# Nanobody substitutions against a ROK family protein

Target, a ROK family protein from Candidatus Minimicrobia (possibly one domain): MIITVDTGGTKTLVASFDEEKNPKHIIKFPTPKNVNQYIQRVADQIHLIANDKPIDAISVALPGVVKDGVAVWCQNFGWNNQPIRELFSEHFPIATNIYRQ

Starting nanobody: EVQLQESGGGLVQAGGSLRLSCAASGRTSSIKMMGWFRQAPGKEREFVAEIIWIGGRTYYADSVKGRFTISRDNAKNTVYLQMNSLKPEDTAVYYCAALAGRDELEWYWGQGTQVTVSS

This is the structural model for those sequences.
Amino acid sequence: MIITVDTGGTKTLVASFDEEKNPKHIIKFPTPKNVNQYIQRVADQIHLIANDKPIDAISVALPGVVKDGVAVWCQNFGWNNQPIRELFSEHFPIATNIYRQ
Amino acid sequence: EVQLQESGGGLVQAGGSLRLSCAASGRTSSIKMMGWFRQAPGKEREFVAEIIWIGGRTYYADSVKGRFTISRDNAKNTVYLQMNSLKPEDTAVYYCAALAGRDELEWYWGQGTQVTVSS
């Protein structure tokens, strides 16, 4: 399955897609402003919707400036140089794709 | 199939407390998460709190953080929402929700319980 994370200033959406690229499960929740709380909340939601099924890819969209898996600047959250890809690697064996919206 | 039954709603003065309960029945061994949502008249249903079944981690909406506490009992088929320092803006129908399933996850909803906070 494919997992996408759409991180907005106020709300975050986590979605799963089947082999036909149709959305299967969609969970929306308030965006945690603390980076460690954000990582944990998103990781929990991904684990829930995966339901022990294999994850083929995880893509995470962040507001602001992203470079090489690092959130260089996310103004709405006060994040500076946060290593988002590395933080997610503690939760998932596959690399996460981190990009700006 | 999972069935959810809320209880504990009512009328309370601002600053007061209420405790909501949600009892799950049916195929409860497939429950992955339970939580609370609320809907005020003319507004969309909004997230309040959730508890992840494995590990027991909890999450809250910012508007209730520090005032509301989600928990579950030792039987693991009932969740509670302890609501303290209630405000008129907490007035809503409160819905219990569960995410459950062995192969396909589905959302299950209770019928709702009314909470009214008077000023």

The site spanned the target's helical residues Gln40, Arg41, Asp44, Gln45, Leu48 and Ile49, strand residues including His25, Ile27 and Pro30, and the Asn51–Lys53 loop. Numbering is sequential along each chain, without an antibody scheme. All structures and binding changes here were computed, not measured.

## Pro103 and Asp104

Proline in place of Asp103, with aspartate in place of Glu104, was judged likely to benefit binding relative to the starting nanobody. In CDR3, the backbone at 103 added a hydrogen bond to target Asn51, while binder Arg102 lost one. Asp104 kept the salt bridge to target Lys53 but not Lys24, and binder Lys32 gained one to target Asp52. Proline may have steadied the loop. The pair became the running best.

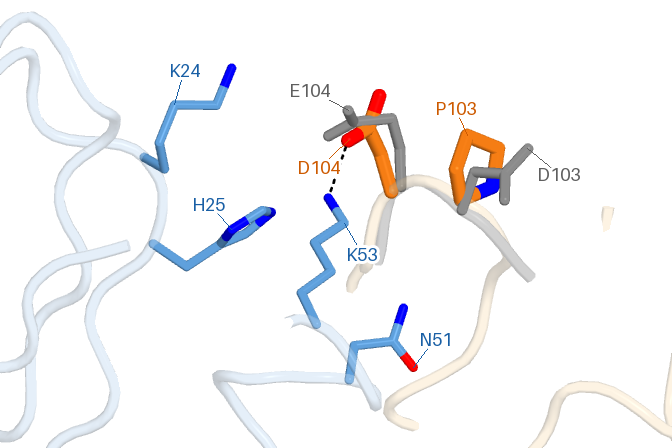
Pro103 and Asp104 near target Lys24, Asn51 and Lys53, with old side chains gray, new ones orange and target residues blue. Only one of the repeated predictions is pictured each time, with dashes for its possible hydrogen bonds; the description keeps to bonds found in a majority of the models.

## Leu32 and Gln59

There was reason to expect much weaker binding with leucine in place of Lys32 and glutamine in place of Tyr59. No reliable pose emerged. Leucine could not replace CDR1's salt bridge to target Asp52. Glutamine lacked the CDR2 tyrosine's ring, which had rested against target Arg41 and Asp44 amid several hydrogen bonds.

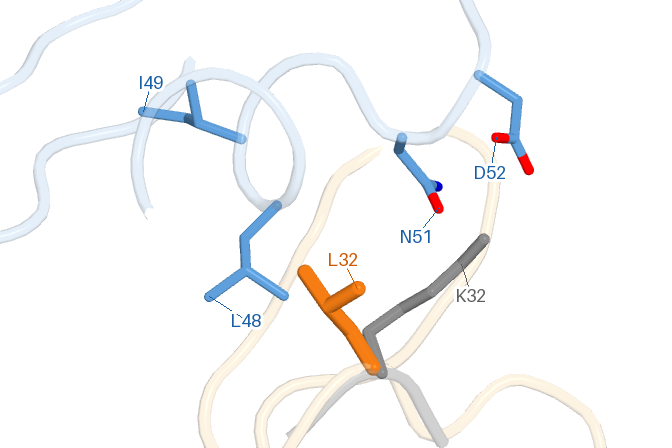
Leu32, overlaid on the earlier pose, near target Asn51 and Asp52.

## Val52 and Asn101

Predicted affinity with valine in place of Ile52 and asparagine in place of Gly101 trailed the running best badly. The binder's placement became uncertain. Ile52 had touched target Asp44, and Gly101's backbone had hydrogen-bonded to target Asn51. Shorter reach or a crowded loop could have been responsible.

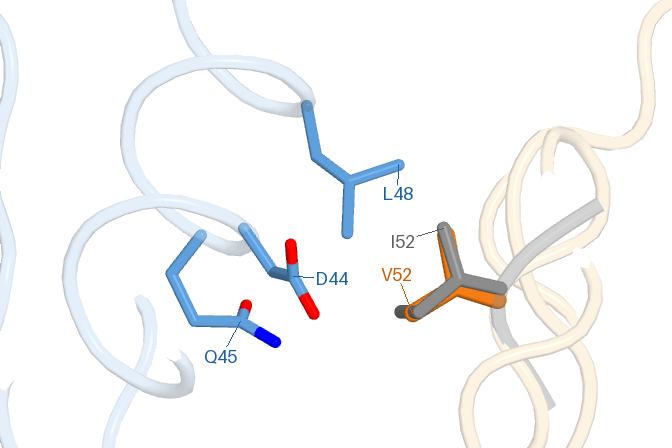
Val52 near target Asp44, Gln45 and Leu48.

## Ala103 and Glu104

Alanine in place of Pro103, with glutamate in place of Asp104, seemed to lower predicted affinity. Glutamate reached target Lys24 again and binder Arg102 regained its bond to target Asn51. However, binder positions 101 and 103 lost theirs, and Lys32 lost its salt bridge. An extra ion pair apparently did not compensate.

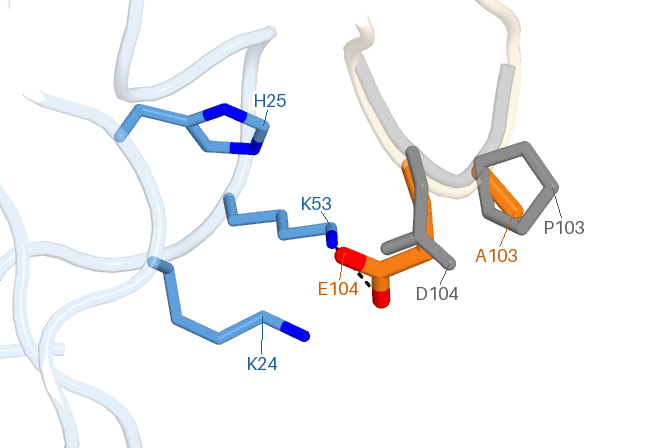
Ala103 and Glu104 near target Lys24, His25 and Lys53.

## Thr50 and Ser59

Threonine in place of Glu50, with serine in place of Tyr59, was expected to weaken the complex greatly. No dependable pose remained. In CDR2, Glu50 had formed a salt bridge with target Arg41 and a hydrogen bond with target Gln45. Both small replacements probably fell short of the helix.

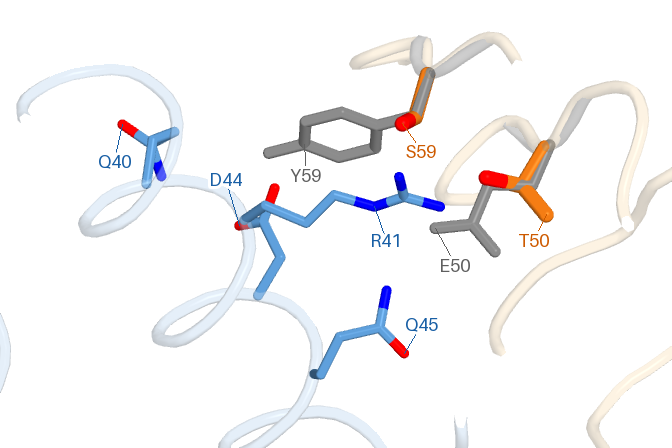
Thr50 and Ser59, overlaid on the earlier pose, near target Arg41, Asp44 and Gln45.

## Glu99

If glutamate was introduced in place of Leu99, binding was predicted to weaken sharply. The complex could not be modelled with confidence. This CDR3 leucine had lain against target Leu48, where a carboxylate would probably shed water without finding a charged partner.

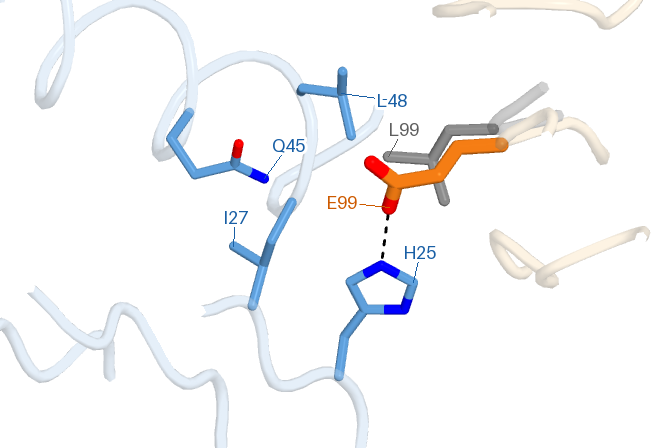
Glu99 near target Ile27 and Leu48.

## Glu57 and Glu102

Glutamate in place of both Arg57 and Arg102 was judged likely to be very detrimental to binding. No convincing pose was found. The arginines had formed salt bridges with target Asp44 and Asp52 respectively, so both reversals plausibly turned attraction into repulsion.

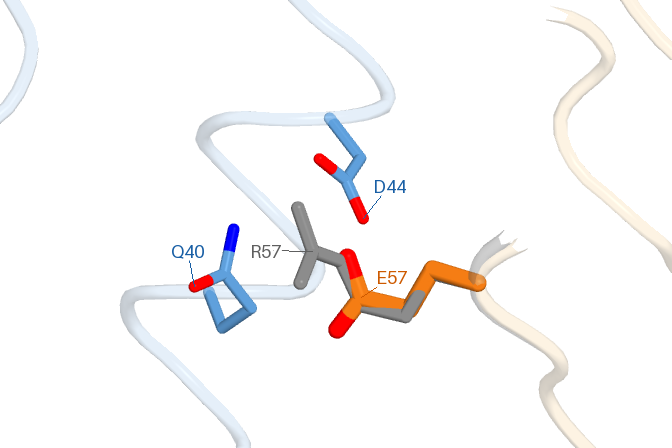
Glu57, overlaid on the earlier pose, near target Gln40 and Asp44.

## Thr103

There was reason to expect far weaker binding with threonine in place of Pro103. The pose became unreliable. Proline had bonded to target Asn51 and Lys53 through its backbone, suggesting that loop shape mattered. Since aspartate and alanine had retained poses, threonine's branching may have been an added problem.

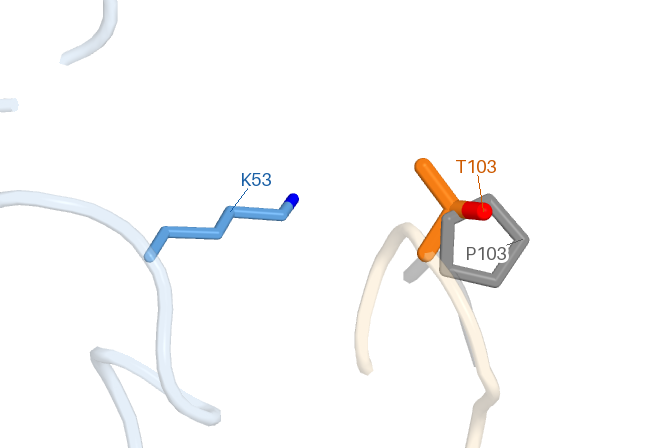
Thr103 near target Lys53.

## Arg59

The modelled affinity conferred by arginine in place of Tyr59 fell far below that of the running best. No trustworthy pose formed. This lone substitution showed the position's importance: arginine might have paired with target Asp44, but it lacked the ring and brought positive charge beside target Arg41.

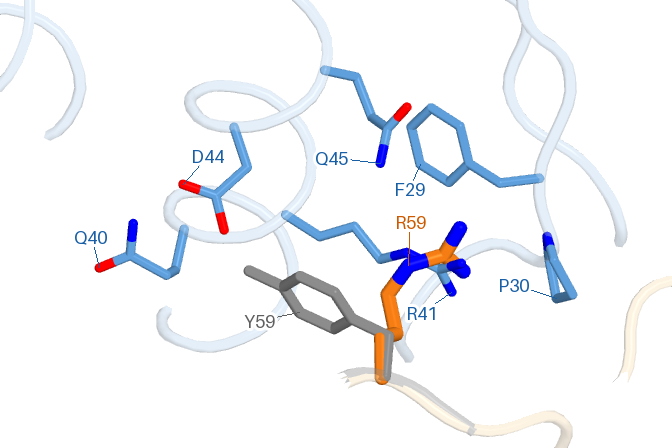
Arg59, overlaid on the earlier pose, near target Gln40, Arg41 and Asp44.

## Ile57 and Pro105

Isoleucine in place of Arg57, with proline in place of Leu105, appeared to leave predicted affinity much lower. The binder had no clear placement. Isoleucine could not form a salt bridge with target Asp44. Leu105, in CDR3, had nestled against target His25, Ile49 and Asn51 and made a backbone hydrogen bond to His25, an arrangement proline may have disrupted.

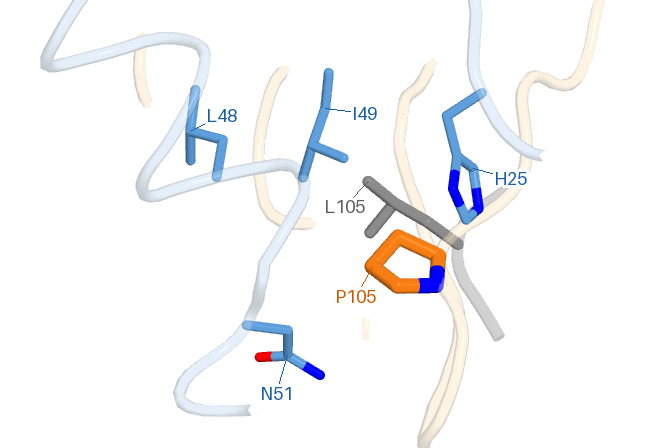
Pro105 near target His25, Ile49 and Asn51.

## Glu57 and Ala101

Glutamate in place of Arg57, with alanine in place of Gly101, was expected to weaken the complex severely. The pose was again uncertain. Repulsion from target Asp44 could have sufficed, so alanine's effect on the backbone bond to target Asn51 remained unknown.

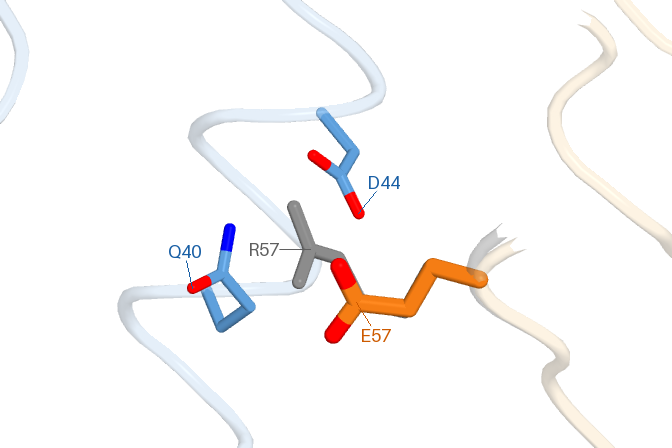
Glu57, overlaid on the earlier pose, beside target Gln40 and Asp44.

## Asp59 and Ile105

With aspartate in place of Tyr59 and isoleucine in place of Leu105, binding was predicted to weaken greatly. No credible pose resulted. Aspartate removed the ring and put negative charge near target Asp44, which may have masked any effect of isoleucine beside target Ile49.

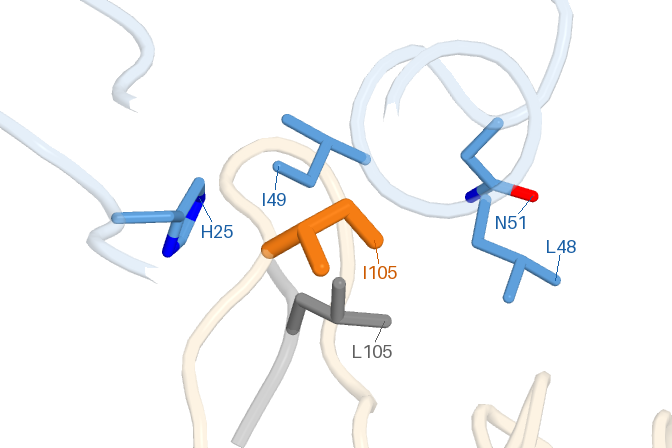
Ile105 near target His25, Ile49 and Asn51.

## Gly104

Glycine in place of Asp104 was judged likely to harm binding relative to the running best. The salt bridge to target Lys53 disappeared, leaving only a glancing contact with target Asn51. The acid appeared useful, although a pose survived without it.

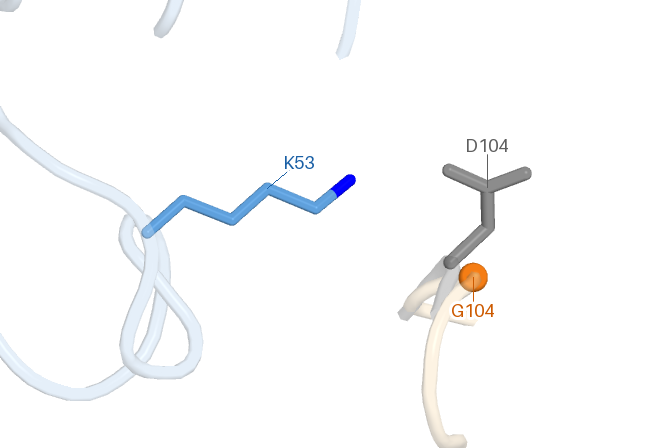
Gly104 near target Lys53.

## Arg54 and Ile99

There was reason to expect stronger binding with arginine in place of Ile54 and isoleucine in place of Leu99. In CDR2, Arg54 reached target His47, whereas Ile54 had made no consistent contact. Ile99 stayed against target Leu48, now joined by binder Lys32 and Leu105, and Asp104 switched from target Lys53 to Lys24. Tighter packing may have helped, but neither substitution was tested alone. Both entered the running best.

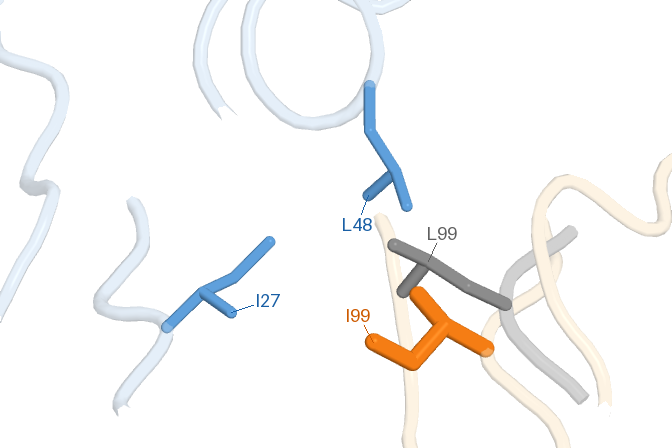
Ile99 near target Ile27 and Leu48.

## Val57 and Met99

Computed affinity with valine in place of Arg57 and methionine in place of Ile99 lagged far behind the running best. Methionine added contacts with target His25 and Ile49, but valine only grazed target Asp44, losing the salt bridge. Binder Lys32 also lost its contacts with target Leu48, Asn51 and Asp52. These losses probably outweighed the added packing.

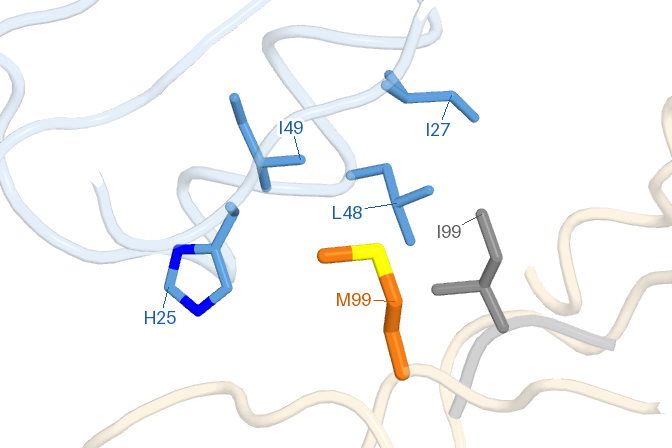
Met99 near target His25, Ile27, Leu48 and Ile49.

## Met105

Methionine in place of Leu105 seemed to raise predicted affinity. It kept target His25, Ile49 and Asn51 and exchanged Leu48 for Ile27, which binder Trp107 now also touched. Binder Asp104 regained target Lys53, though Lys32 and Pro103 lost some contacts. The longer, flexible side chain may have fitted the strand better. This became the running best.

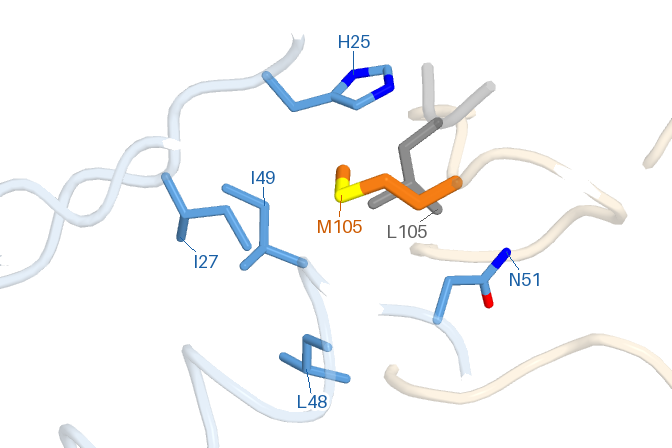
Met105 near target His25, Ile27, Ile49 and Asn51.

## Lys103 and His104

Lysine in place of Pro103, with histidine in place of Asp104, was expected to weaken the complex markedly. No reliable pose remained. The pair removed the proline whose backbone had bonded to target Asn51 and the acid paired with target Lys53, while adding positive charge near that lysine.

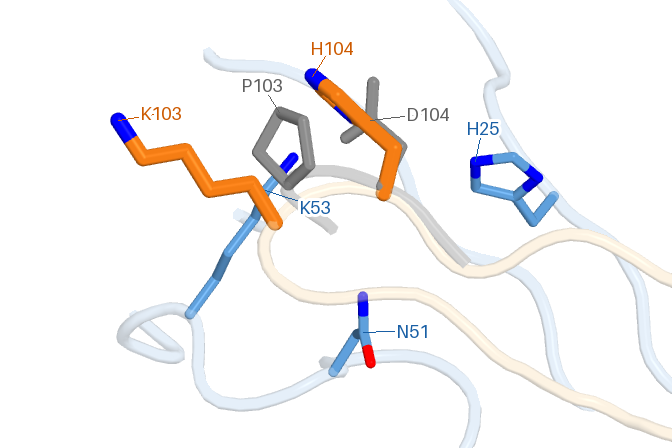
Lys103 and His104, overlaid on the earlier pose, near target His25, Asn51 and Lys53.

## The final design

The best design overall carried Arg54, Ile99, Pro103, Asp104 and Met105. It was predicted to bind far better than the starting nanobody, with a confidently modelled interface.

Final sequence: EVQLQESGGGLVQAGGSLRLSCAASGRTSSIKMMGWFRQAPGKEREFVAEIIWRGGRTYYADSVKGRFTISRDNAKNTVYLQMNSLKPEDTAVYYCAAIAGRPDMEWYWGQGTQVTVSS

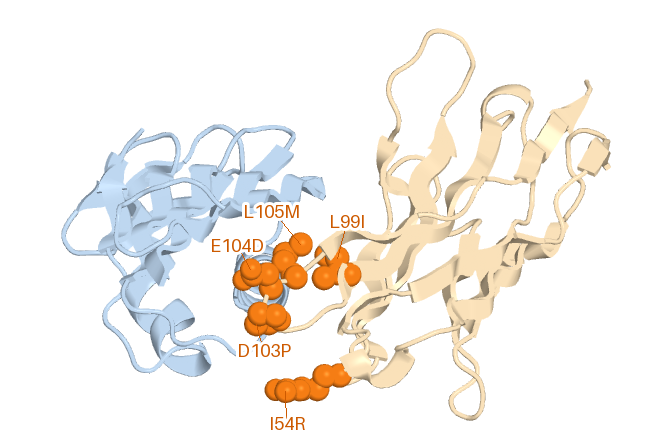
The final complex, target pale blue and binder pale orange, with side chains differing from the start as orange spheres.

## What the predictions favored

Along the target's helix, the predictions favored binder Tyr59 against Arg41 and Asp44, an acid at binder 50 facing Arg41, and arginine at binder 57 facing Asp44. Every candidate altering these fared much worse, though only Tyr59 was changed alone.

Target Leu48 suited nonpolar partners, supplied by binder Met33, Ile52 and Ile99. Methionine at binder 105 was preferred over leucine against the target's strand and Ile49.

At the target's loop, the predictions favored backbone hydrogen bonds to Asn51 from binder Gly101 and Pro103, an acid at binder 104 near Lys53, and binder Lys32 opposite Asp52. The clearest things to avoid in the binder were arginine at 59, glutamate at 99, threonine at 103 and glycine at 104.